# Side-chain replacements in a minibinder for a CR-type domain-containing protein

The target is a CR-type domain-containing protein from the Patescibacteria group.

Target sequence: MSHPELKGDRCPKCNGSGCVVTKDGSGLPVSASCASCSGTGIVNSPNACPKCKGSGTVEVDTGMFIMENDCDECNGTGLKSK

Starting binder: PNAERAIRAMERNNIPRHIVARVRRAYMYYRAAKQQAQTPQQSERVRALRAQLIYVIRRIARRLEREMPRAVREILRLA

Computed backbone of the complex, before any changes:
Amino acid sequence: MSHPELKGDRCPKCNGSGCVVTKDGSGLPVSASCASCSGTGIVNSPNACPKCKGSGTVEVDTGMFIMENDCDECNGTGLKSK
Amino acid sequence: PNAERAIRAMERNNIPRHIVARVRRAYMYYRAAKQQAQTPQQSERVRALRAQLIYVIRRIARRLEREMPRAVREILRLA
Repeated sequence: MSHPELKGDRCPKCNGSGCVVTKDGSGLPVSASCASCSGTGIVNSPNACPKCKGSGTVEVDTGMFIMENDCDECNGTGLKSK
Repeated sequence: PNAERAIRAMERNNIPRHIVARVRRAYMYYRAAKQQAQTPQQSERVRALRAQLIYVIRRIARRLEREMPRAVREILRLA
């Protein structure tokens, strides 16, 4: 039992999935990270890491594309440290 | 489709929702990029996102191996 959970409410925008369907410039449906919960599926979290907002990741712009790296404040857990 | 099954296996094994969501995000970025890739630059992005998806799955598996070894093996096989 060493899996601390990100506390909070289920995100109503994505229904807890962390992803929403949106459309690109040509109207083709694509999946994107839910901005309302920062991709976690959870909102109003009291124990979310403040740097990554619970996602466990931060965006890295390589100049060619955007990737996600592990958040160094929470070591990828998404939980604030005690 | 194997990544989708791995994500469902994570949910069945009570892996925390935000960790499952991280895997789901990595999969969706990879899938979207793969479906749209036409240029060499876009193909490089597809390769990077695939590597990121594999990395995320393996990192989660490493954290959970001691506690859920059968579930970890199933998740890695499905990914």

All structures and changes in binding described here are computed predictions, not measurements.

## Q36A

The short version for Q36A: likely no change in binding. Binder Q36, in helix 2, only grazes target D24 and V30, so alanine has little to take away. The mutant has no reliable pose, leaving the alanine's contacts unknown. The starting binder remains the parent sequence, the best design so far and the basis for the next mutant.

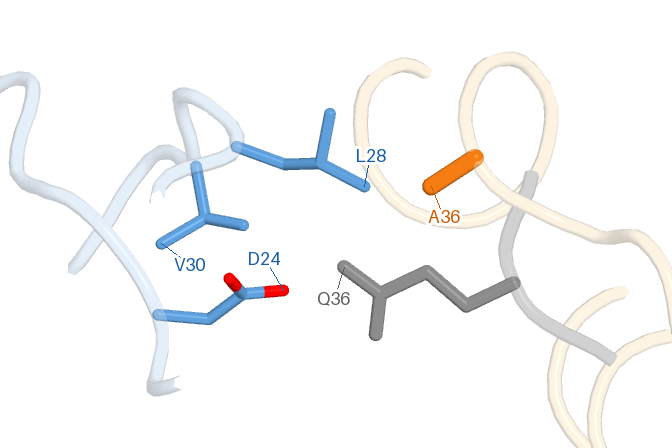
Q36A beside target D24, L28 and V30, with the old side chain in gray, the new one in orange and target residues in blue. Each close-up shows one of several predicted models, with close polar atoms joined by dashes; a bond that most other predictions lack is treated as absent in the text.

## R22Q/Q41E/R59M

R22Q/Q41E/R59M appears detrimental to binding in the prediction. Binder R22 in helix 2 and R59 in helix 3 both form salt bridges with target D70. R22 also lies against target T57, and R59 hydrogen-bonds to the backbone of target N75, whereas Q41 hardly reaches target M64. The mutant cannot be placed with confidence. Losing the positive charges around D70 is a plausible cause, though the replacements are not separated, and none is kept.

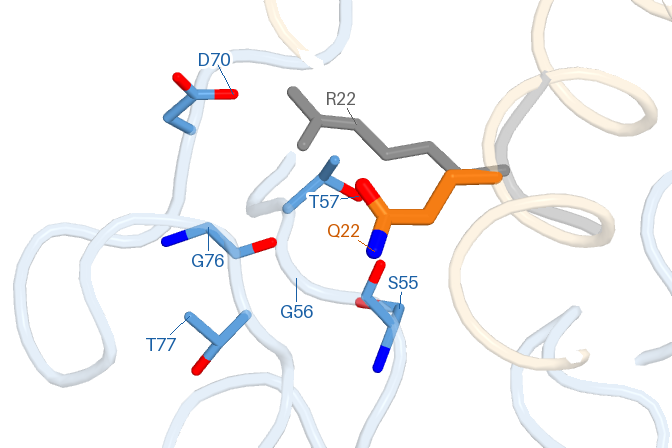
R22Q, laid onto the parent's pose, near target S55, T57, D70 and T77.

## R22P/R63H/E67K

Probably, R22P/R63H/E67K leaves the binder holding the target less tightly. Proline cannot reproduce R22's salt bridge with target D70 and tends to distort a helix. In helix 3, binder R63 only brushes target G76 and T77, but E67 rests against target S2 and H3 and hydrogen-bonds to the latter; lysine reverses its charge. With no dependable pose, any of these could be responsible. The parent sequence stands.

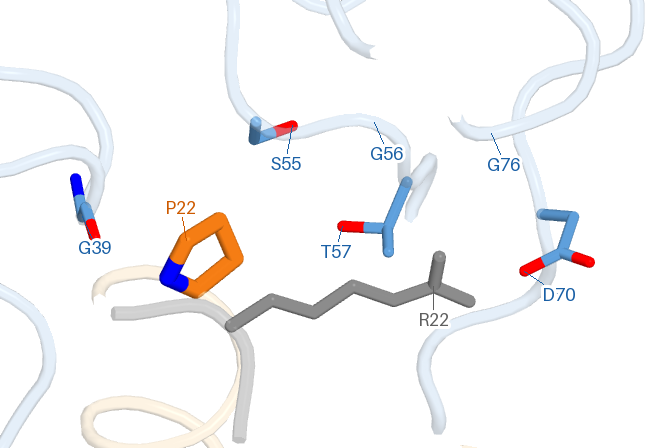
R22P, laid onto the parent's pose, near target G39, S55, T57 and D70.

## A48M

The A48M mutant, modelled in complex with the target, is seemingly no different as a binder. Binder A48, in helix 3, sits against target F65, and so does the methionine. A flexible, nonpolar side chain suits an aromatic neighbor, but here the extra length finds no new partner. The replacement is not adopted.

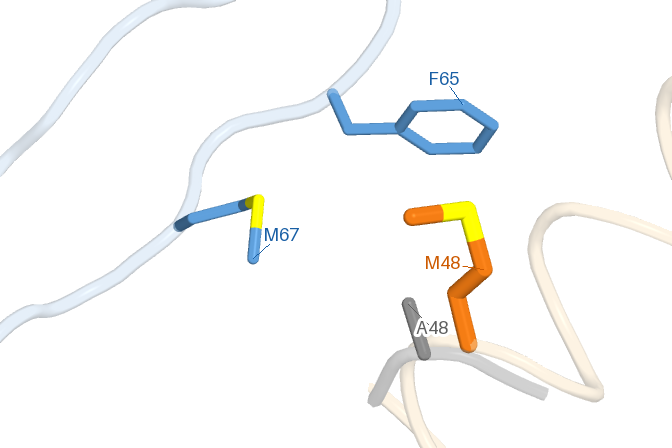
A48M beside target F65 and M67.

## Y29R

The short version for Y29R: likely much better binding. Binder Y29, in helix 2, hydrogen-bonds to target E68. Arginine instead forms salt bridges with both E59 and E68 and lies along I66, all on target strands. It probably succeeds because its charged tip complements the glutamates while its aliphatic stem covers the isoleucine.

Elsewhere, binder Q36 gains contact with target P29 and binder R45 with target M64, while binder R25 loses its hydrogen bond to target T57. This mutant becomes the parent sequence.

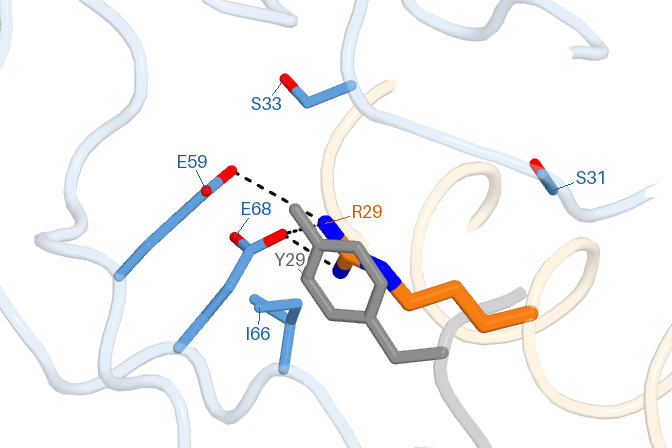
Y29R among target S31, S33, E59, I66 and E68.

## R25Y/A48Y/Y55K

R25Y/A48Y/Y55K appears highly detrimental to predicted binding. Binder R25, in helix 2, nestles against target C19, S33 and G39, hydrogen-bonds to the backbone of G39 and S55, and forms a salt bridge with E68. Tyrosine offers neither its charge nor its spread of hydrogen-bond donors. In helix 3, A48Y adds bulk beside target F65, and Y55K alters a marginal contact with target D70. No trustworthy pose emerges. R25Y is the natural suspect, but it is not isolated, and the set is discarded.

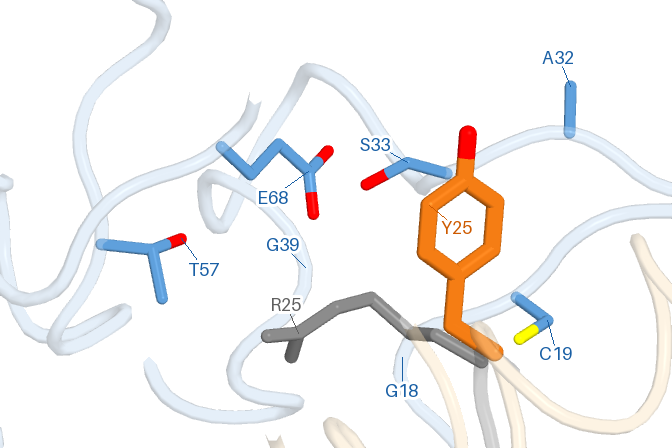
R25Y near target C19, S33, G39, T57 and E68.

## R17P/K34Q/E44R

Probably, R17P/K34Q/E44R leaves the binder gripping the target far less tightly. Binder R17, early in helix 2, hydrogen-bonds to the backbone of target G8 and leans on I42, while binder E44 in helix 3 touches target M64. Neither P17 nor R44 holds a lasting contact, and position 34 has none before or after.

Binder R24 also loses its packing against target S17, as do binder R25 and M28 against target C19. This suggests that helix 2 sits less snugly, though no single replacement can be blamed. The parent sequence is unchanged.

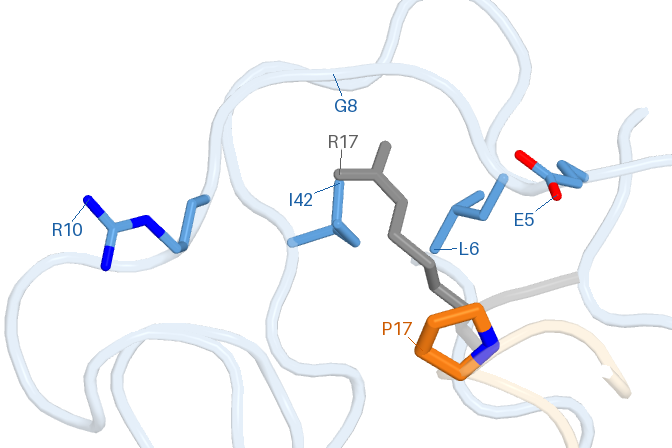
R17P near target E5, L6, G8, R10 and I42.

## M68Q

The M68Q mutant, modelled with the target, is seemingly a weaker binder. Binder position 68 lies in a loop after helix 3, and neither methionine nor glutamine makes consistent contact with the target. Elsewhere, binder Y55 gains a hydrogen bond to target D70 and binder Q36 stops packing against target P29. These distant shifts do not clearly explain the result. M68 stays.

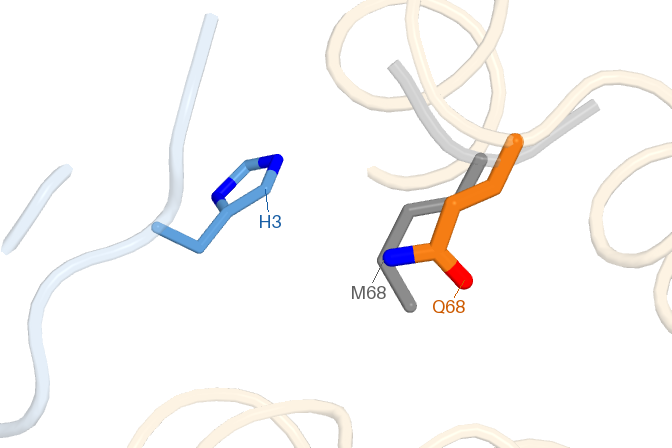
M68Q with target H3.

## Q36A/A48M

The short version for Q36A/A48M: likely better binding. In the parent sequence, binder Q36 touches target P29 and hydrogen-bonds to its backbone; alanine gives that up and meets target L28. Binder M48 keeps the contact with target F65 and extends to M64. Helix 2 also engages more of the target strand, with binder A32 reaching V30, and binder R29 lying against S31 and hydrogen-bonding to S33.

A small residue at 36 may let the helix settle closer while methionine covers the hydrophobic loop. Each replacement looked neutral alone, but that was before Y29R, so the gain could depend on the pairing or on the new background. Both enter the parent sequence.

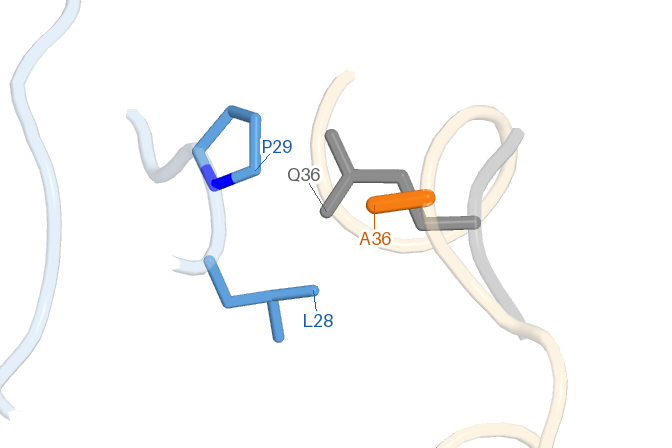
Q36A beside target L28 and P29.

## M28Q

M28Q appears strongly detrimental to binding in the model. Binder M28, in helix 2, rests on target C19, and glutamine does too. The losses lie further along the helix, where binder R29, A32 and A36 give up their packing against target S31, V30 and L28, respectively. In this background, the more polar side chain may support that stretch less well. The parent sequence retains methionine.

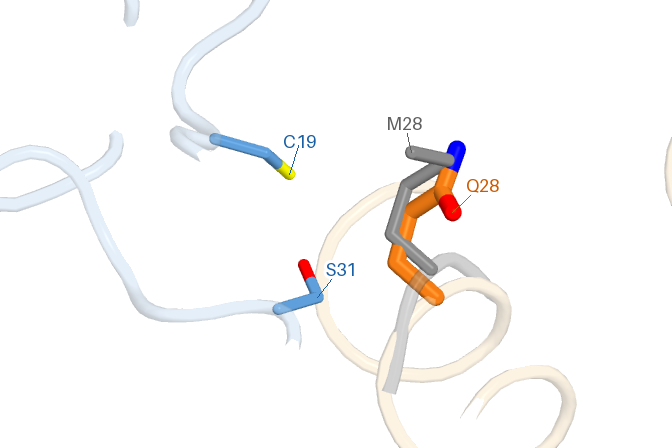
M28Q beside target C19 and S31.

## I19K/L49V

Probably, I19K/L49V leaves the binder attached much less tightly. Binder I19, in helix 2, has no regular target partner, and lysine only skims target T77. In helix 3, the shorter V49 still touches target F65, as leucine does. However, binder R25 loses its hydrogen bond to the backbone of target S55, and binder R29 loses contact with target S31. The cause may be indirect, such as disturbed packing between the binder's helices, but the contacts do not settle it. Neither replacement is kept.

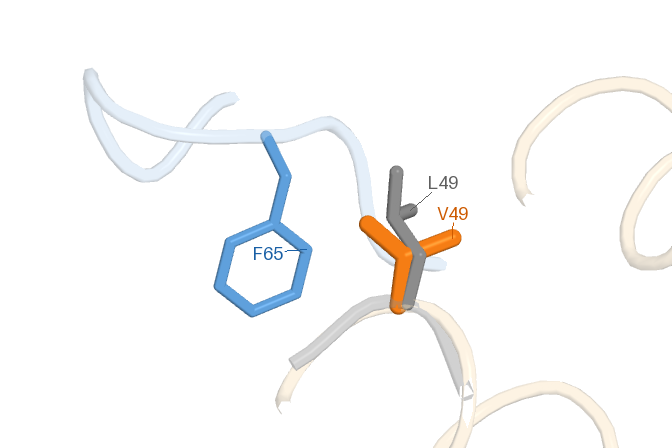
L49V beside target F65.

## A21N/R29S/A36T

The A21N/R29S/A36T mutant is seemingly a far weaker binder in the modelled complex. Binder A21 touches target T40; asparagine keeps that contact, reaches S17 and hydrogen-bonds to the backbone of G16 and T40. Binder R17 trades its backbone hydrogen bond from target G8 to G16.

Further along helix 2, S29 and T36 hold no stable contact, so the salt bridges with target E59 and E68 and the packing against I66 and L28 disappear. Binder A32 and R45 also leave target V30 and M64. Given the effect of Y29R, losing that arginine probably matters, although it is not tested alone here. The mutant is dropped.

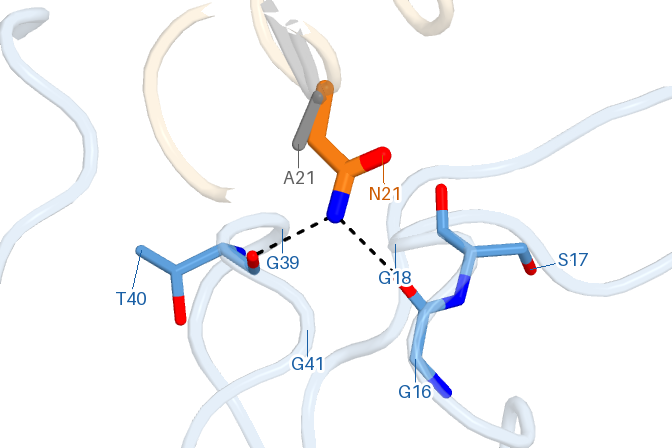
A21N near target G16, S17, G39 and T40.

## R25K

The short version for R25K: likely much worse binding. Lysine preserves the positive charge of binder R25, yet the mutant has no convincing pose. Arginine's broad, flat guanidinium group can bond to the backbone of target G39 and S55 while pairing with E68, which lysine's compact amino group probably cannot match. This single replacement suggests that shape and hydrogen bonding matter here beyond charge. R25 is retained.

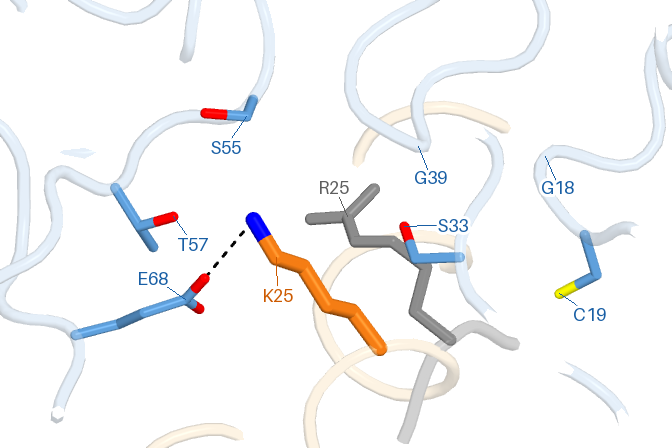
R25K near target C19, S33, G39, S55 and E68.

## M28E

M28E appears detrimental to binding, as computed. Glutamate at binder position 28 still touches target C19, and no other contact changes to explain the decline. As with glutamine in this parent sequence, a polar end group may be a poorer partner for cysteine than methionine is. The replacement is set aside.

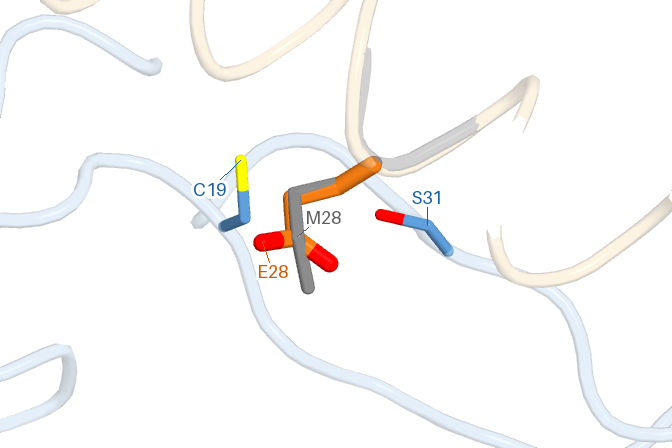
M28E beside target C19 and S31.

## M28Q/A32V/Q41E

Probably, M28Q/A32V/Q41E leaves the binder holding the target more tightly. Binder Q28 remains against target C19. One helical turn away, A32 touches only target V30, whereas valine spans P29, V30 and S31. Binder Q41 barely reaches target M64, and E41 has no persistent contact. Binder R24 loses its contact with target C19 and its hydrogen bond to the backbone of S17.

Because M28Q alone is predicted to be very costly, its companions apparently offset or remove that penalty. Valine's wider nonpolar coverage of the strand is the most visible explanation, but it is not isolated from Q41E. All three enter the parent sequence.

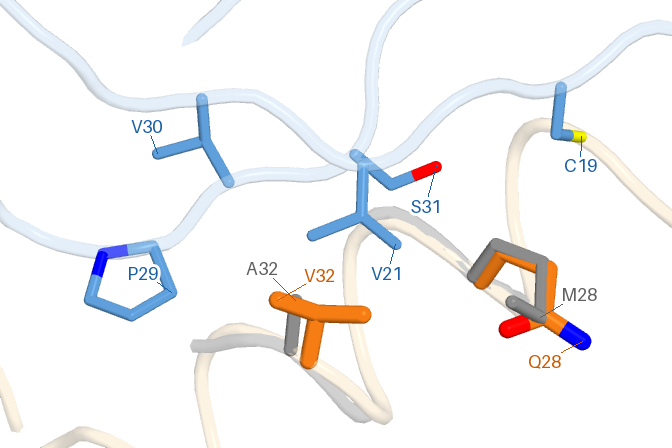
A32V and M28Q beside target C19, V21, P29, V30 and S31.

## R29N/R45A

The R29N/R45A mutant, once modelled, is seemingly a much weaker binder. Asparagine is short and uncharged, so it cannot replace binder R29's salt bridges with target E59 and E68. Alanine removes the long side chain that binder R45 lays against target M64 and F65. The pose is too uncertain to show new contacts, and either loss could contribute. Both arginines stay.

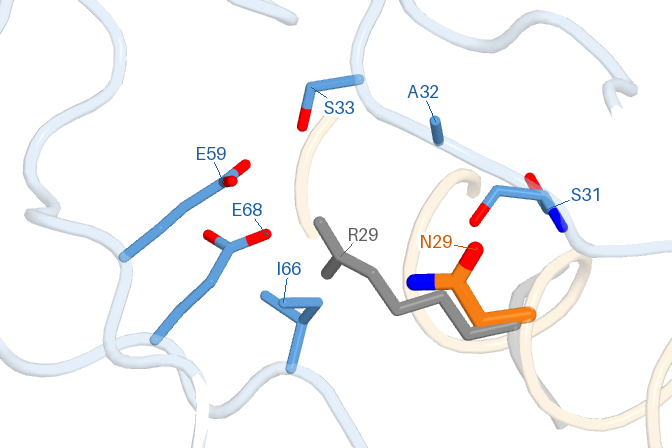
R29N, laid onto the parent's pose, near target S31, S33, E59, I66 and E68.

## E44L/E67D/M68Q

The short version for E44L/E67D/M68Q: likely no change in binding. Leucine at binder position 44 touches target M64, as glutamate does. The shorter D67 stays against target S2 but lacks E67's hydrogen bonds to the backbone of M1 and S2. Binder position 68 still has no steady partner. M68Q was unfavorable alone in an earlier parent, so opposing effects may cancel here, or the background may matter. The parent sequence is kept.

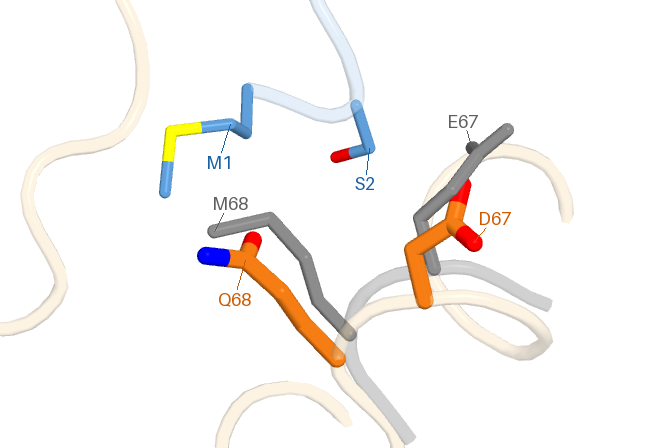
E67D and M68Q near target M1 and S2.

## The resulting design and what the target favors

The best design carries M28Q/Y29R/A32V/Q36A/Q41E/A48M. It is predicted to bind far better than the starting binder, with a confidently modelled interface.

Final binder: PNAERAIRAMERNNIPRHIVARVRRAYQRYRVAKQAAQTPEQSERVRMLRAQLIYVIRRIARRLEREMPRAVREILRLA

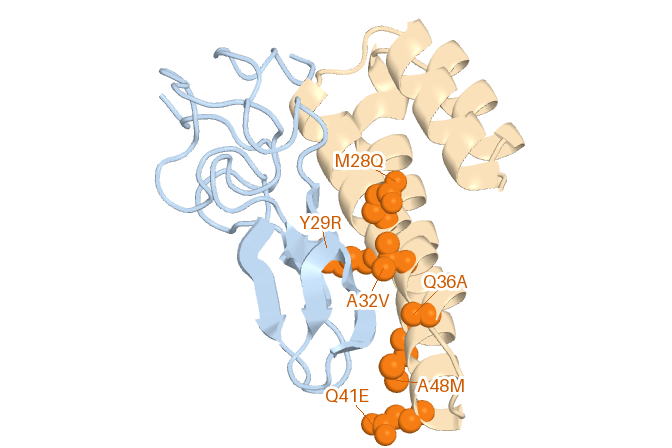
The whole final complex, with the target in pale blue, the binder in pale orange and side chains that differ from the start as orange spheres.

The predictions most clearly favor arginine at binder positions 25 and 29. R25 joins target E68 to the backbone around G39 and S55, and even lysine substitutes poorly. R29 pairs with target E59 and E68 while covering I66. Mutants that remove binder R17, or the arginines at 22 and 59 facing target D70, also fare worse, although always alongside other replacements.

Around this charged center, the models favor nonpolar packing: valine at binder position 32 against target P29 to S31, alanine at 36 beside target L28, and methionine at 48, flanked by R45 and L49, over target M64 and F65. These preferences come from combinations and are best carried over together.

The predictions argue against shortening or neutralizing the central arginines, placing proline at binder positions 17 or 22, and making position 28 polar without the accompanying A32V/Q41E. They also suggest caution with residues such as binder I19 and M68, whose lack of steady target contact does not make them safe to replace.